User: The target is DUF424 domain-containing protein, from Archaea.

Target sequence: MYLKIHKKQGEAVVAACDRELLGKTLSEGEMEFEVLEKFYGGDLADISRLPAVICEATIANLIGNKVVEKAVEGGFVEKDKIIEIAGVKHAQVIVI

Starting minibinder: RRIVTIAPAPEPLKDMAELKEEIERLFRKMPDARELRREFIRLVKDEEKFDASELVDIRKKLVRISDSPLAEEIQSYMNALLAAYIAEQ

Structure prediction before any mutation:
């Protein structure tokens, strides 16, 4: 997965996407989602790191079937809160 | 420490001014969150004093007072605003 951690003022936003998605635009009907390199284009990381980085984040933005399914497996994402865009899962996790 | 999932907000790095306007608009539909709306307006009014931690605090207060679909929508836009602000260089 690609993984980028944005930090400002003591808050952290995790952006994680499946490797094949970086820089792509997902389109379905009038819905369009750009997997922005500025936001997701961090390090290539093993998907096993995802639970730990979500736990330390203020927000985690997840795009990709592998990344989202890993977060579901870890208990971070509820299935009824996932959206799909062109067959690709997208989810957002908040740590409160 | 709690972890929750909410429906994703509009795409990250969307125009922060549009996000701020949409959040205020949605708050107006929620009379029992009138004080939180005022806190939000004060927070976003002065860009030099905009603070991610204060926005997080407003979001936490919203979670405590409501679990309605409207409250979830406001949280989604707040998360988009947080992401846009924190990712800004």
């Amino acid at each position: 997965m690609y993984l980028k951690i944005h930090k400002k003022q003591g808050e952290a936003v995790v952006a994680a996407c499946d490797r094949e998605l970086l820089g792509k635009t997902l389109s379905e009907g009038e819905m369009e989602f750009e997997v922005l390199e500025k936001f997701y284009g961090g390090d290539l990381a093993d998907i096993s790191r995802l639970p730990a980085v979500i736990c330390e984040a203020t927000i985690a933005n997840l795009i990709g079937n592998k990344v989202v399914e890993k977060a579901v497996e870890g208990g971070f994402v509820e299935k009824d809160k996932i959206i799909e865009i062109a067959g690709v899962k997208h989810a957002q996790v908040i740590v409160i | 420490r709690r972890i929750v999932t909410i429906a994703p907000a509009p795409e990250p790095l969307k125009d922060m001014a549009e996000l701020k306007e949409e959040i205020e608009r949605l708050f107006r539909k929620m009379p029992d969150a009138r004080e939180l709306r005022r806190e939000f307006i004060r927070l976003v009014k002065d860009e030099e004093k905009f603070d991610a931690s204060e926005l997080v605090d407003i979001r936490k207060k919203l979670v405590r007072i409501s679990d309605s679909p409207l409250a979830e929508e406001i949280q989604s836009y707040m998360n988009a605003l947080l992401a846009a602000y924190i990712a800004e260089q």

Expert: Every structure and binding outcome here comes from computational prediction, not measurement.

User: The first trial makes Ile3Val and Ala52His in the binder. Ile3 rests on target Cys55, Phe76 and Val95; Ala52 contacts target Gln9 and Glu11. How does the predicted interaction change?

Expert: It is diminished, so the start remains the parent sequence. Val3 only grazes the target, and although His52 reaches target Lys8, binder Ser53 loses its hydrogen bonds. Valine may be too short, but either substitution could be responsible.

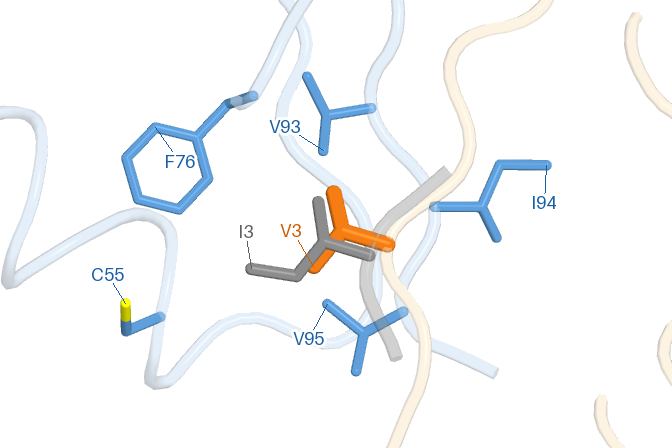
Ile3Val near target Cys55, Phe76 and Val95, with the old side chain gray, the new one orange and target residues blue. These views use one predicted model apiece and draw its polar contacts as dashes; the text goes by what most predictions agree on, which may be fewer bonds.

User: Binder Arg2 packs and pairs backbones with target Ile96, while Ala7 skims target Lys81 and Gln92. Arg2Lys with Ala7Ser would impair recognition: true?

Expert: Not true; predicted recognition holds steady, and neither is kept. Both retain the old contacts, plausibly because backbone pairing needs no particular basic side chain.

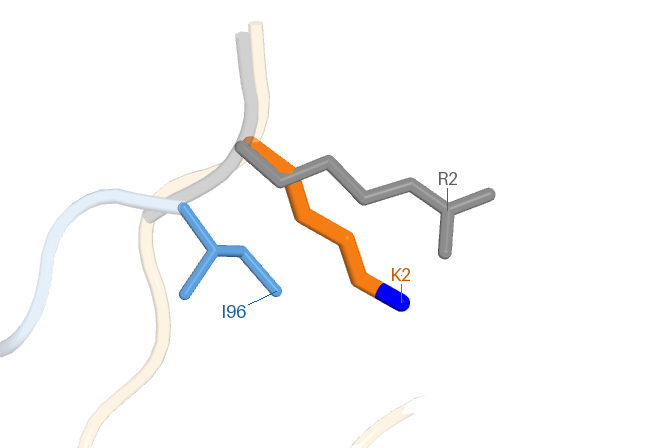
Arg2Lys beside target Ile96.

User: What would you anticipate from Ala7Leu with Phe50Gly? Binder Phe50, like Ala7, sits in a loop, and only brushes target Gln9.

Expert: Essentially no predicted change, so the parent sequence stays. Leu7 packs against target Lys81 without evident benefit, and the Phe50 ring seems dispensable.

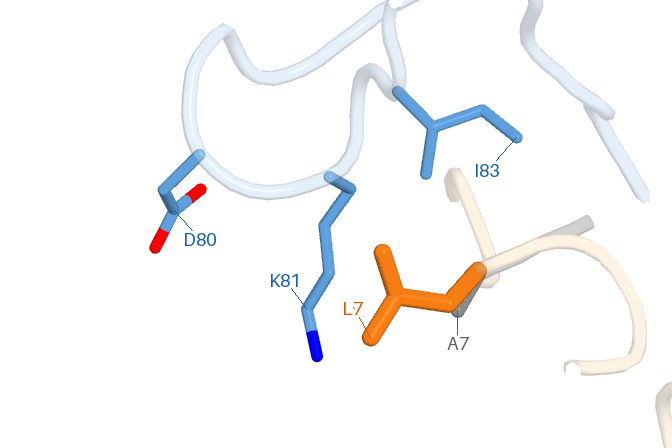
Ala7Leu near target Asp80, Lys81 and Ile83.

User: Ile3Met and Val4Tyr alter the binder's strand, where Val4 pairs backbones with target Ile94 and touches Ile96. Which binds more tightly, variant or parent sequence?

Expert: Neither; they are predicted equivalent, and both substitutions are dropped. Met3 adds target Val93 and Tyr4 keeps valine's contacts, but binder Thr5 and Ile6 lose hydrogen bonds, perhaps offsetting any gain.

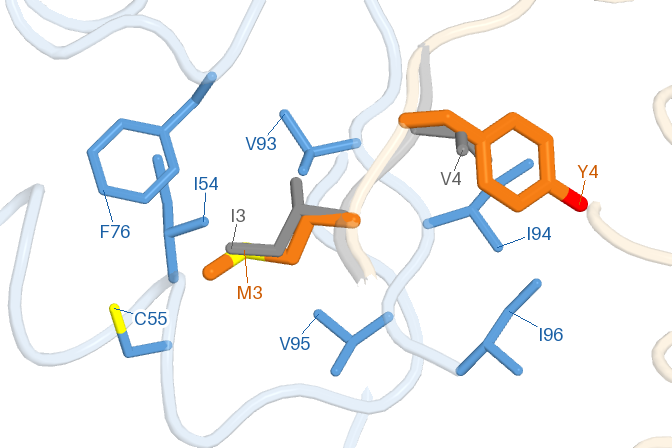
Ile3Met and Val4Tyr against target Cys55, Phe76 and Val93 through Ile96.

User: How does Arg2Lys with Glu48Ala alter the interaction? Binder Glu48 has no stable target contact.

Expert: It is unaltered in the prediction, so neither carries forward. Lys2 again holds target Ile96, and Ala48 stays clear of the target.

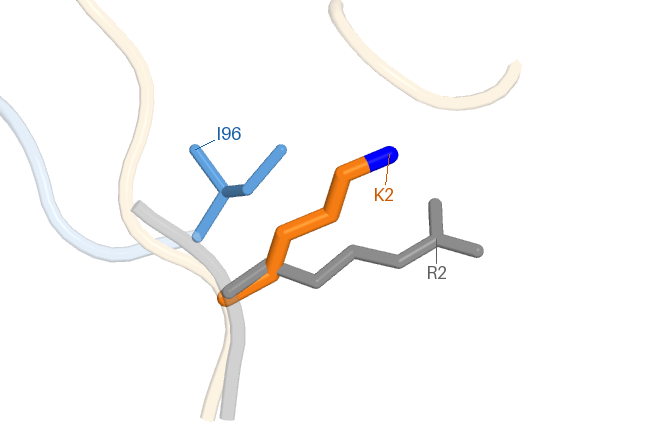
Arg2Lys next to target Ile96.

User: Binder Ala52 and Glu88 hydrogen-bond through their backbones to target Gln9 and Lys8, respectively. Would Ala52Glu with Glu88Lys impair recognition?

Expert: No, predicted recognition is steady, and the parent sequence stands. Glu52 forms a salt bridge with target Lys8, but Lys88 loses contact, so the effects may cancel.

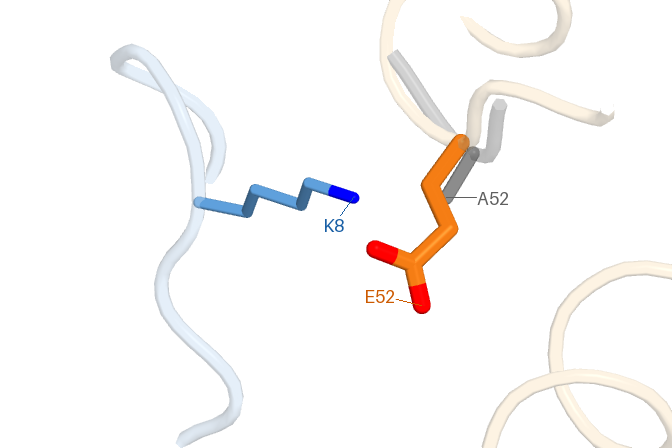
Ala52Glu near target Lys8, with the old binder overlaid on the new pose.

User: What do you expect from Asp51Asn, where the binder's loop lightly touches target Gln9?

Expert: Essentially no change in modelled binding, so it is set aside. Asn51 touches just as lightly, suggesting this charge matters little.

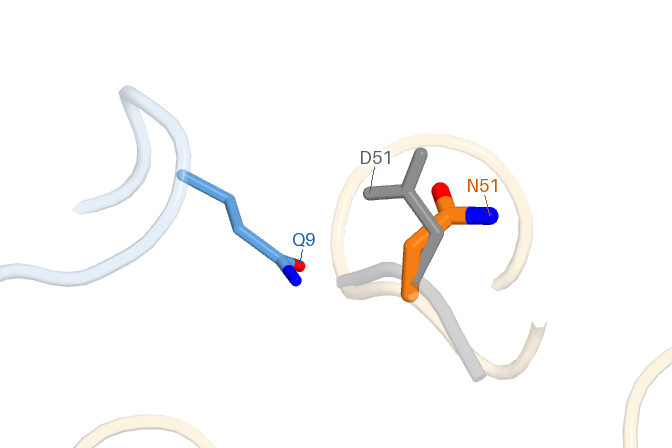
Asp51Asn beside target Gln9.

User: Compare Glu11Arg plus Glu88Arg with the parent sequence. Binder Glu11 has no lasting contact, while Glu88 bonds to target Lys8.

Expert: Their predicted binding is equivalent, and neither is retained. Arg11 stays unengaged. Arg88 brings positive charge near target Lys8, while binder Lys14 gains a possibly compensating salt bridge to target Glu34.

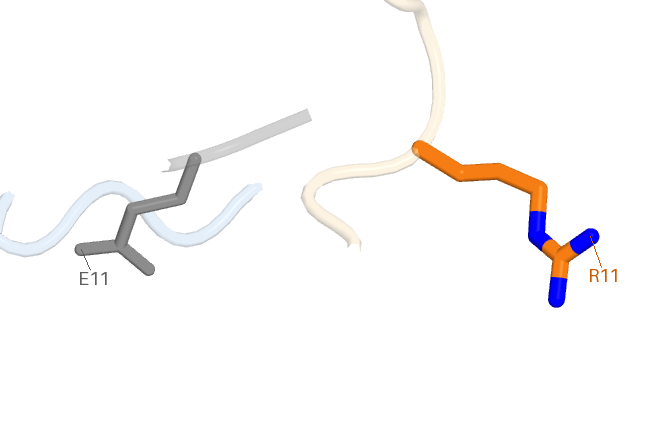
Glu11Arg, with the old binder overlaid on the new pose and no target residue close enough to draw.

User: How do Lys60Arg and Ala83Asn alter the interaction? Both lie in binder helices, Lys60 without steady contact and Ala83 against target Phe39.

Expert: The predicted interaction is greatly enhanced, and both enter the parent sequence. Asn83 keeps Phe39 and hydrogen-bonds to target Asn61, while Arg60 merely grazes target Glu11 and Val95. An amide meeting an amide is a plausible reason, though this trial cannot separate the substitutions.

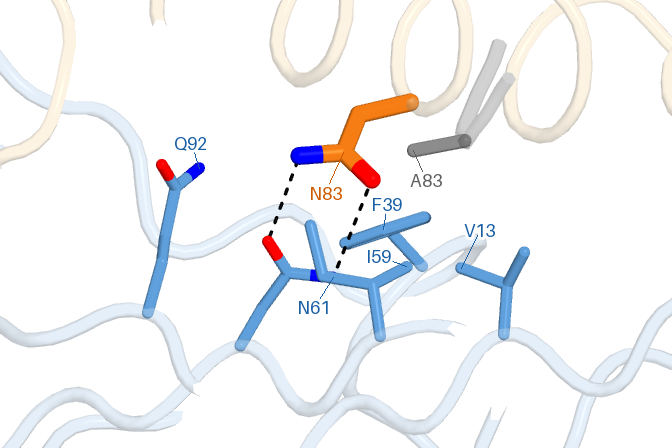
Ala83Asn among target Val13, Phe39, Ile59, Asn61 and Gln92.

User: Asn83Arg replaces that binder asparagine by target Phe39 and Asn61. Is it true that recognition would suffer?

Expert: True; the predicted loss is large, so Asn83 stays. Arg83 still contacts both residues, hydrogen bond included, but binder Ala87 loses its bond to target Lys38. A long, charged side chain probably fits this partly hydrophobic spot poorly.

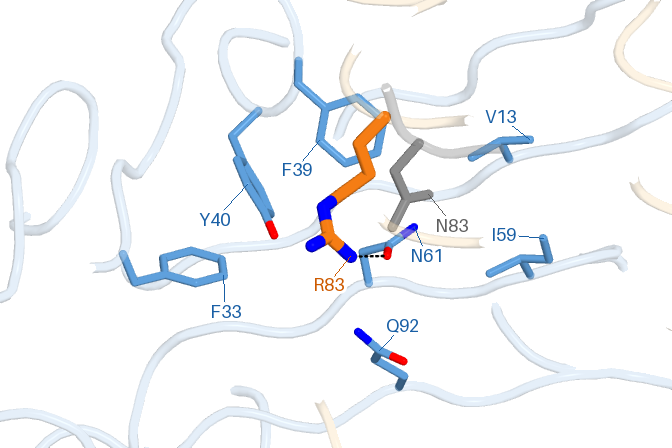
Asn83Arg among target Phe33, Phe39, Tyr40, Ile59 and Asn61.

User: What would you anticipate from Val4Leu with Glu72Gln? Binder Val4 touches target Ile94 and Ile96, and Glu72 forms a salt bridge with target Lys81.

Expert: Essentially no predicted change, so neither is adopted. Leu4 keeps Ile94 but leaves Ile96. Gln72 hydrogen-bonds to Lys81, suggesting a neutral polar partner suffices.

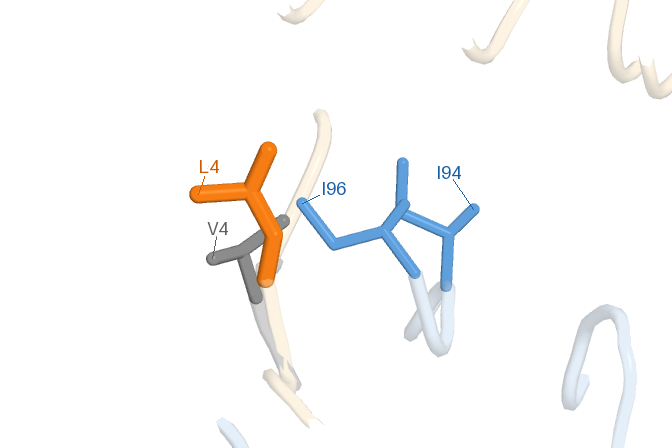
Val4Leu beside target Ile94 and Ile96.

User: Ile3Arg changes the binder strand residue lying on target Cys55, Phe76 and Val95. Which version binds more tightly?

Expert: The variant is predicted to, and becomes the parent sequence. Arg3 packs along target Cys55, Val93, Ile94 and Val95 and hydrogen-bonds to the backbone of target Ile54, Cys55 and Ala57. Its long stem likely preserves hydrophobic contact while its tip reaches carbonyl oxygens at a helix end, bonds that isoleucine, valine and methionine side chains cannot make.

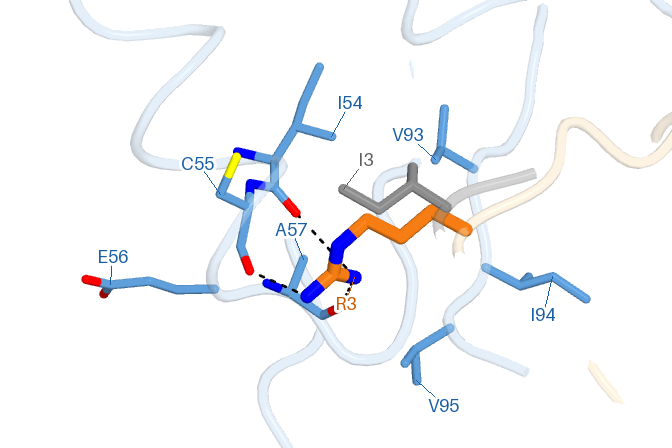
Ile3Arg against target Ile54 through Ala57 and Val93 through Val95.

User: How do Val4Tyr and Ala7Val alter the interaction? Binder Val4 lies on target Ile94 and Ile96; Ala7 skims target Lys81 and Gln92.

Expert: The modelled interaction is diminished, and both are discarded. Tyr4 keeps its contacts and Val7 packs on Lys81, but binder Arg3 loses its bonds to target Ile54 and Cys55. Tyr4 was tolerated beside Met3, so it may specifically disturb Arg3, or Val7 may be responsible.

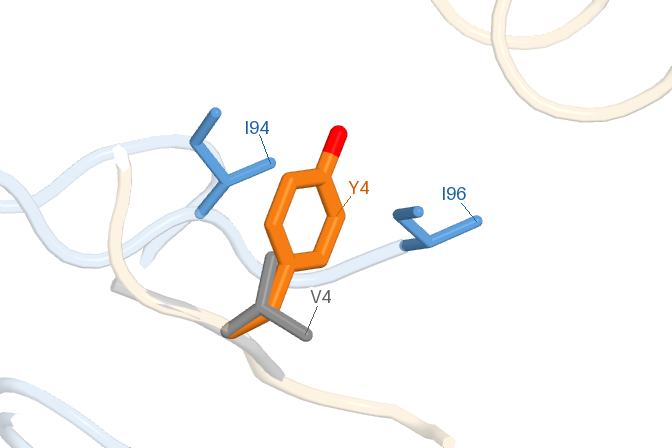
Val4Tyr beside target Ile94 and Ile96.

User: Binder Asn83 contacts target Phe39 and Asn61, and Tyr85 packs on target Lys8 and hydrogen-bonds to Gln9. Asn83Ser with Tyr85Met would impair recognition: true?

Expert: True, severely so in the prediction; the parent sequence stays. Ser83 keeps both contacts, while Met85 trades tyrosine's for a backbone bond to Lys8. Either the smaller residue at 83 or the missing ring could explain it. As with Arg83, bonding to Asn61 is no guarantee.

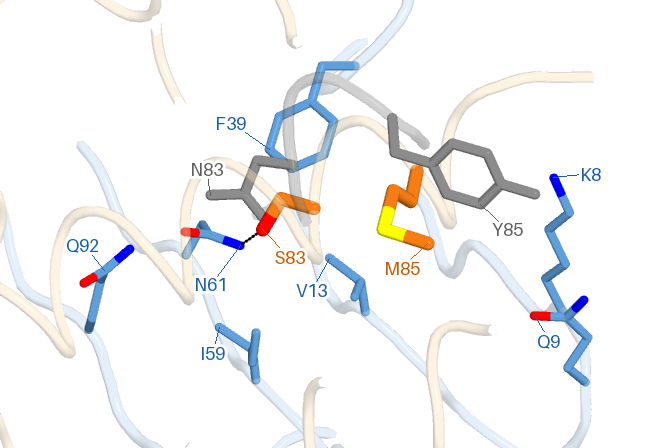
Asn83Ser and Tyr85Met near target Lys8, Gln9, Phe39 and Asn61.

User: What would you expect from Ile86Phe? This binder helix residue nestles against target His6, Lys8, Val13 and Phe39.

Expert: A decline in predicted binding, so Ile86 remains. Phe86 gains target Lys7 and Glu11 but loses Phe39, suggesting that the ring fits less well than a compact, branched side chain.

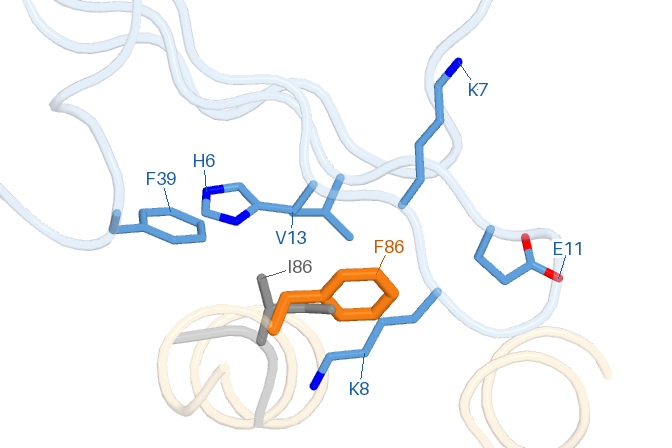
Ile86Phe among target His6, Lys7, Lys8, Glu11, Val13 and Phe39.

User: Compare Arg2Val plus Pro8Ser with the parent sequence. Binder Arg2 pairs with target Ile96, and Pro8 sits against target Ile83, His90, Ala91 and Gln92.

Expert: The parent sequence is predicted to bind far more tightly and is retained. Val2 loses the backbone pairing and Ser8 has no steady contact. Both ends of the binder's strand appear to loosen, so blame cannot be divided.

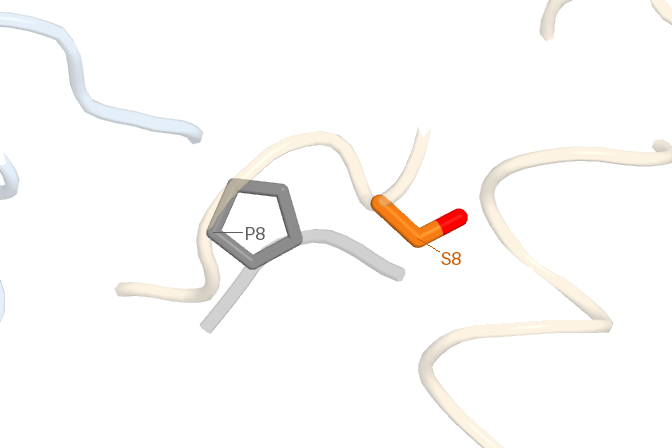
Pro8Ser, with the old binder overlaid on the new pose and no target residue within drawing range.

User: How do Thr5Ser and Leu55Ala alter the interaction? Binder Thr5 bonds to the backbone of target Phe76 and Glu78 and packs on Val77, Glu78 and Lys81. Leu55 has no stable target contact.

Expert: The predicted interaction is enhanced, and both join the parent sequence. Ser5 keeps the Glu78 bond and the packing on Val77 and Lys81, while Ala55 remains out of contact. Binder Ala7 now packs on target Lys81, and Arg60 bonds to target Ile96. Smaller side chains may let the binder settle, but the substituted residues' own contacts do not explain the gain.

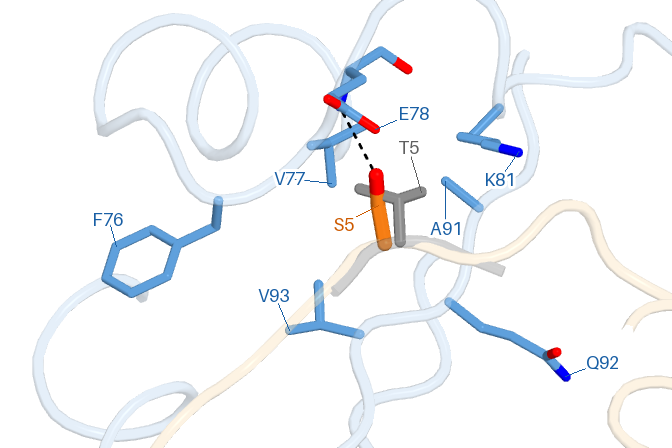
Thr5Ser near target Phe76, Val77, Glu78 and Lys81.

User: Would Pro8Thr, at the binder proline lying on target Ile83 and His90 through Gln92, impair recognition?

Expert: Yes, predicted recognition falls sharply, so Pro8 stays. Thr8 hydrogen-bonds to Gln92 but loses the packing. Together with the serine variant, this suggests that proline's ring supplies a fit and rigidity that small polar residues lack.

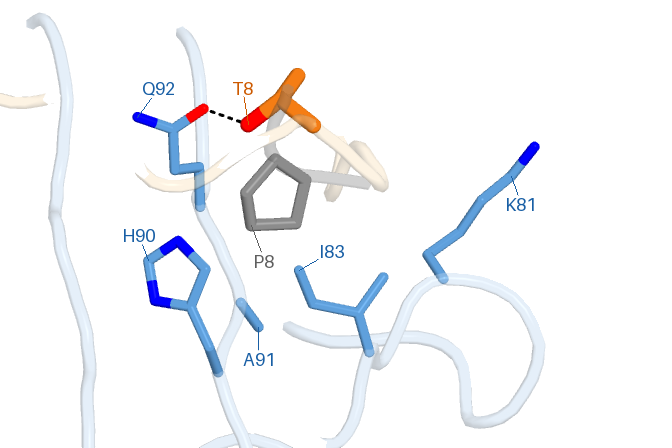
Pro8Thr near target Ile83, His90, Ala91 and Gln92.

User: What would you anticipate from Lys14Arg with Gln75Leu? Binder Lys14 has no steady contact, and Gln75 brushes target Ile94.

Expert: A predicted decline, so neither is kept. Arg14 only grazes target Glu32 and Glu34, and Leu75 makes no lasting contact. These marginal contacts offer no clear explanation.

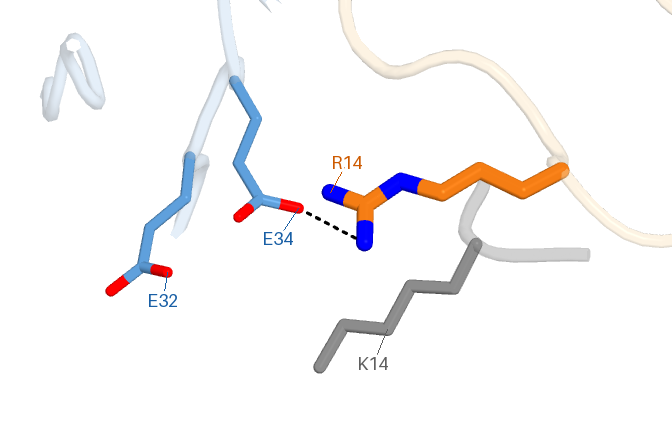
Lys14Arg near target Glu32 and Glu34.

User: Which design is best overall?

Expert: The one carrying Ile3Arg, Thr5Ser, Leu55Ala, Lys60Arg and Ala83Asn. Its modelled interface is confident, and its predicted binding is far better than the start's.

Final sequence: RRRVSIAPAPEPLKDMAELKEEIERLFRKMPDARELRREFIRLVKDEEKFDASEAVDIRRKLVRISDSPLAEEIQSYMNALLNAYIAEQ

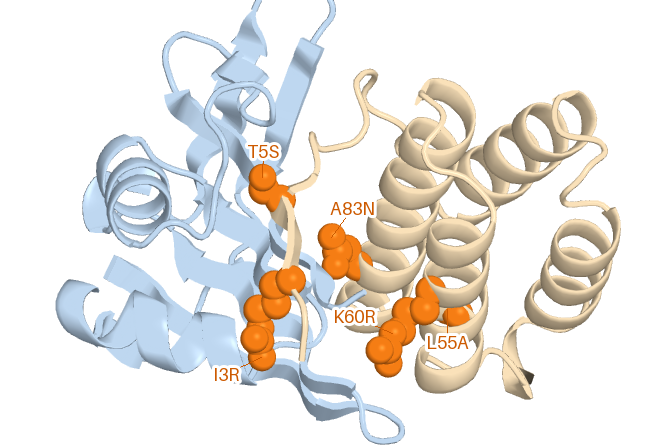
The final complex, with the target pale blue, the binder pale orange and side chains differing from the start as orange spheres.

User: What does this target want from a binder?

Expert: The predictions favor a strand pairing with target Gln92 through Ile96, and a helix covering target His6, Lys8, Val13, Phe39 and Asn61.

Along the binder's strand, they favor arginine or lysine at 2, arginine at 3 to reach the target's backbone, a modest hydrophobic residue at 4, serine at 5 (introduced with Ala55) and proline at 8. On the helix, they favor asparagine at 83 (introduced with Arg60), tyrosine at 85 and isoleucine at 86.

The predictions argue against replacing Pro8 with a small polar residue, or enlarging 83 to arginine or 86 to phenylalanine. Valine at 2 or 3, tyrosine beside Arg3, and Ser83 with Met85 are also suspect, though seen only in paired substitutions. Charge changes at binder positions 11, 48, 51 and 88 bring no predicted benefit.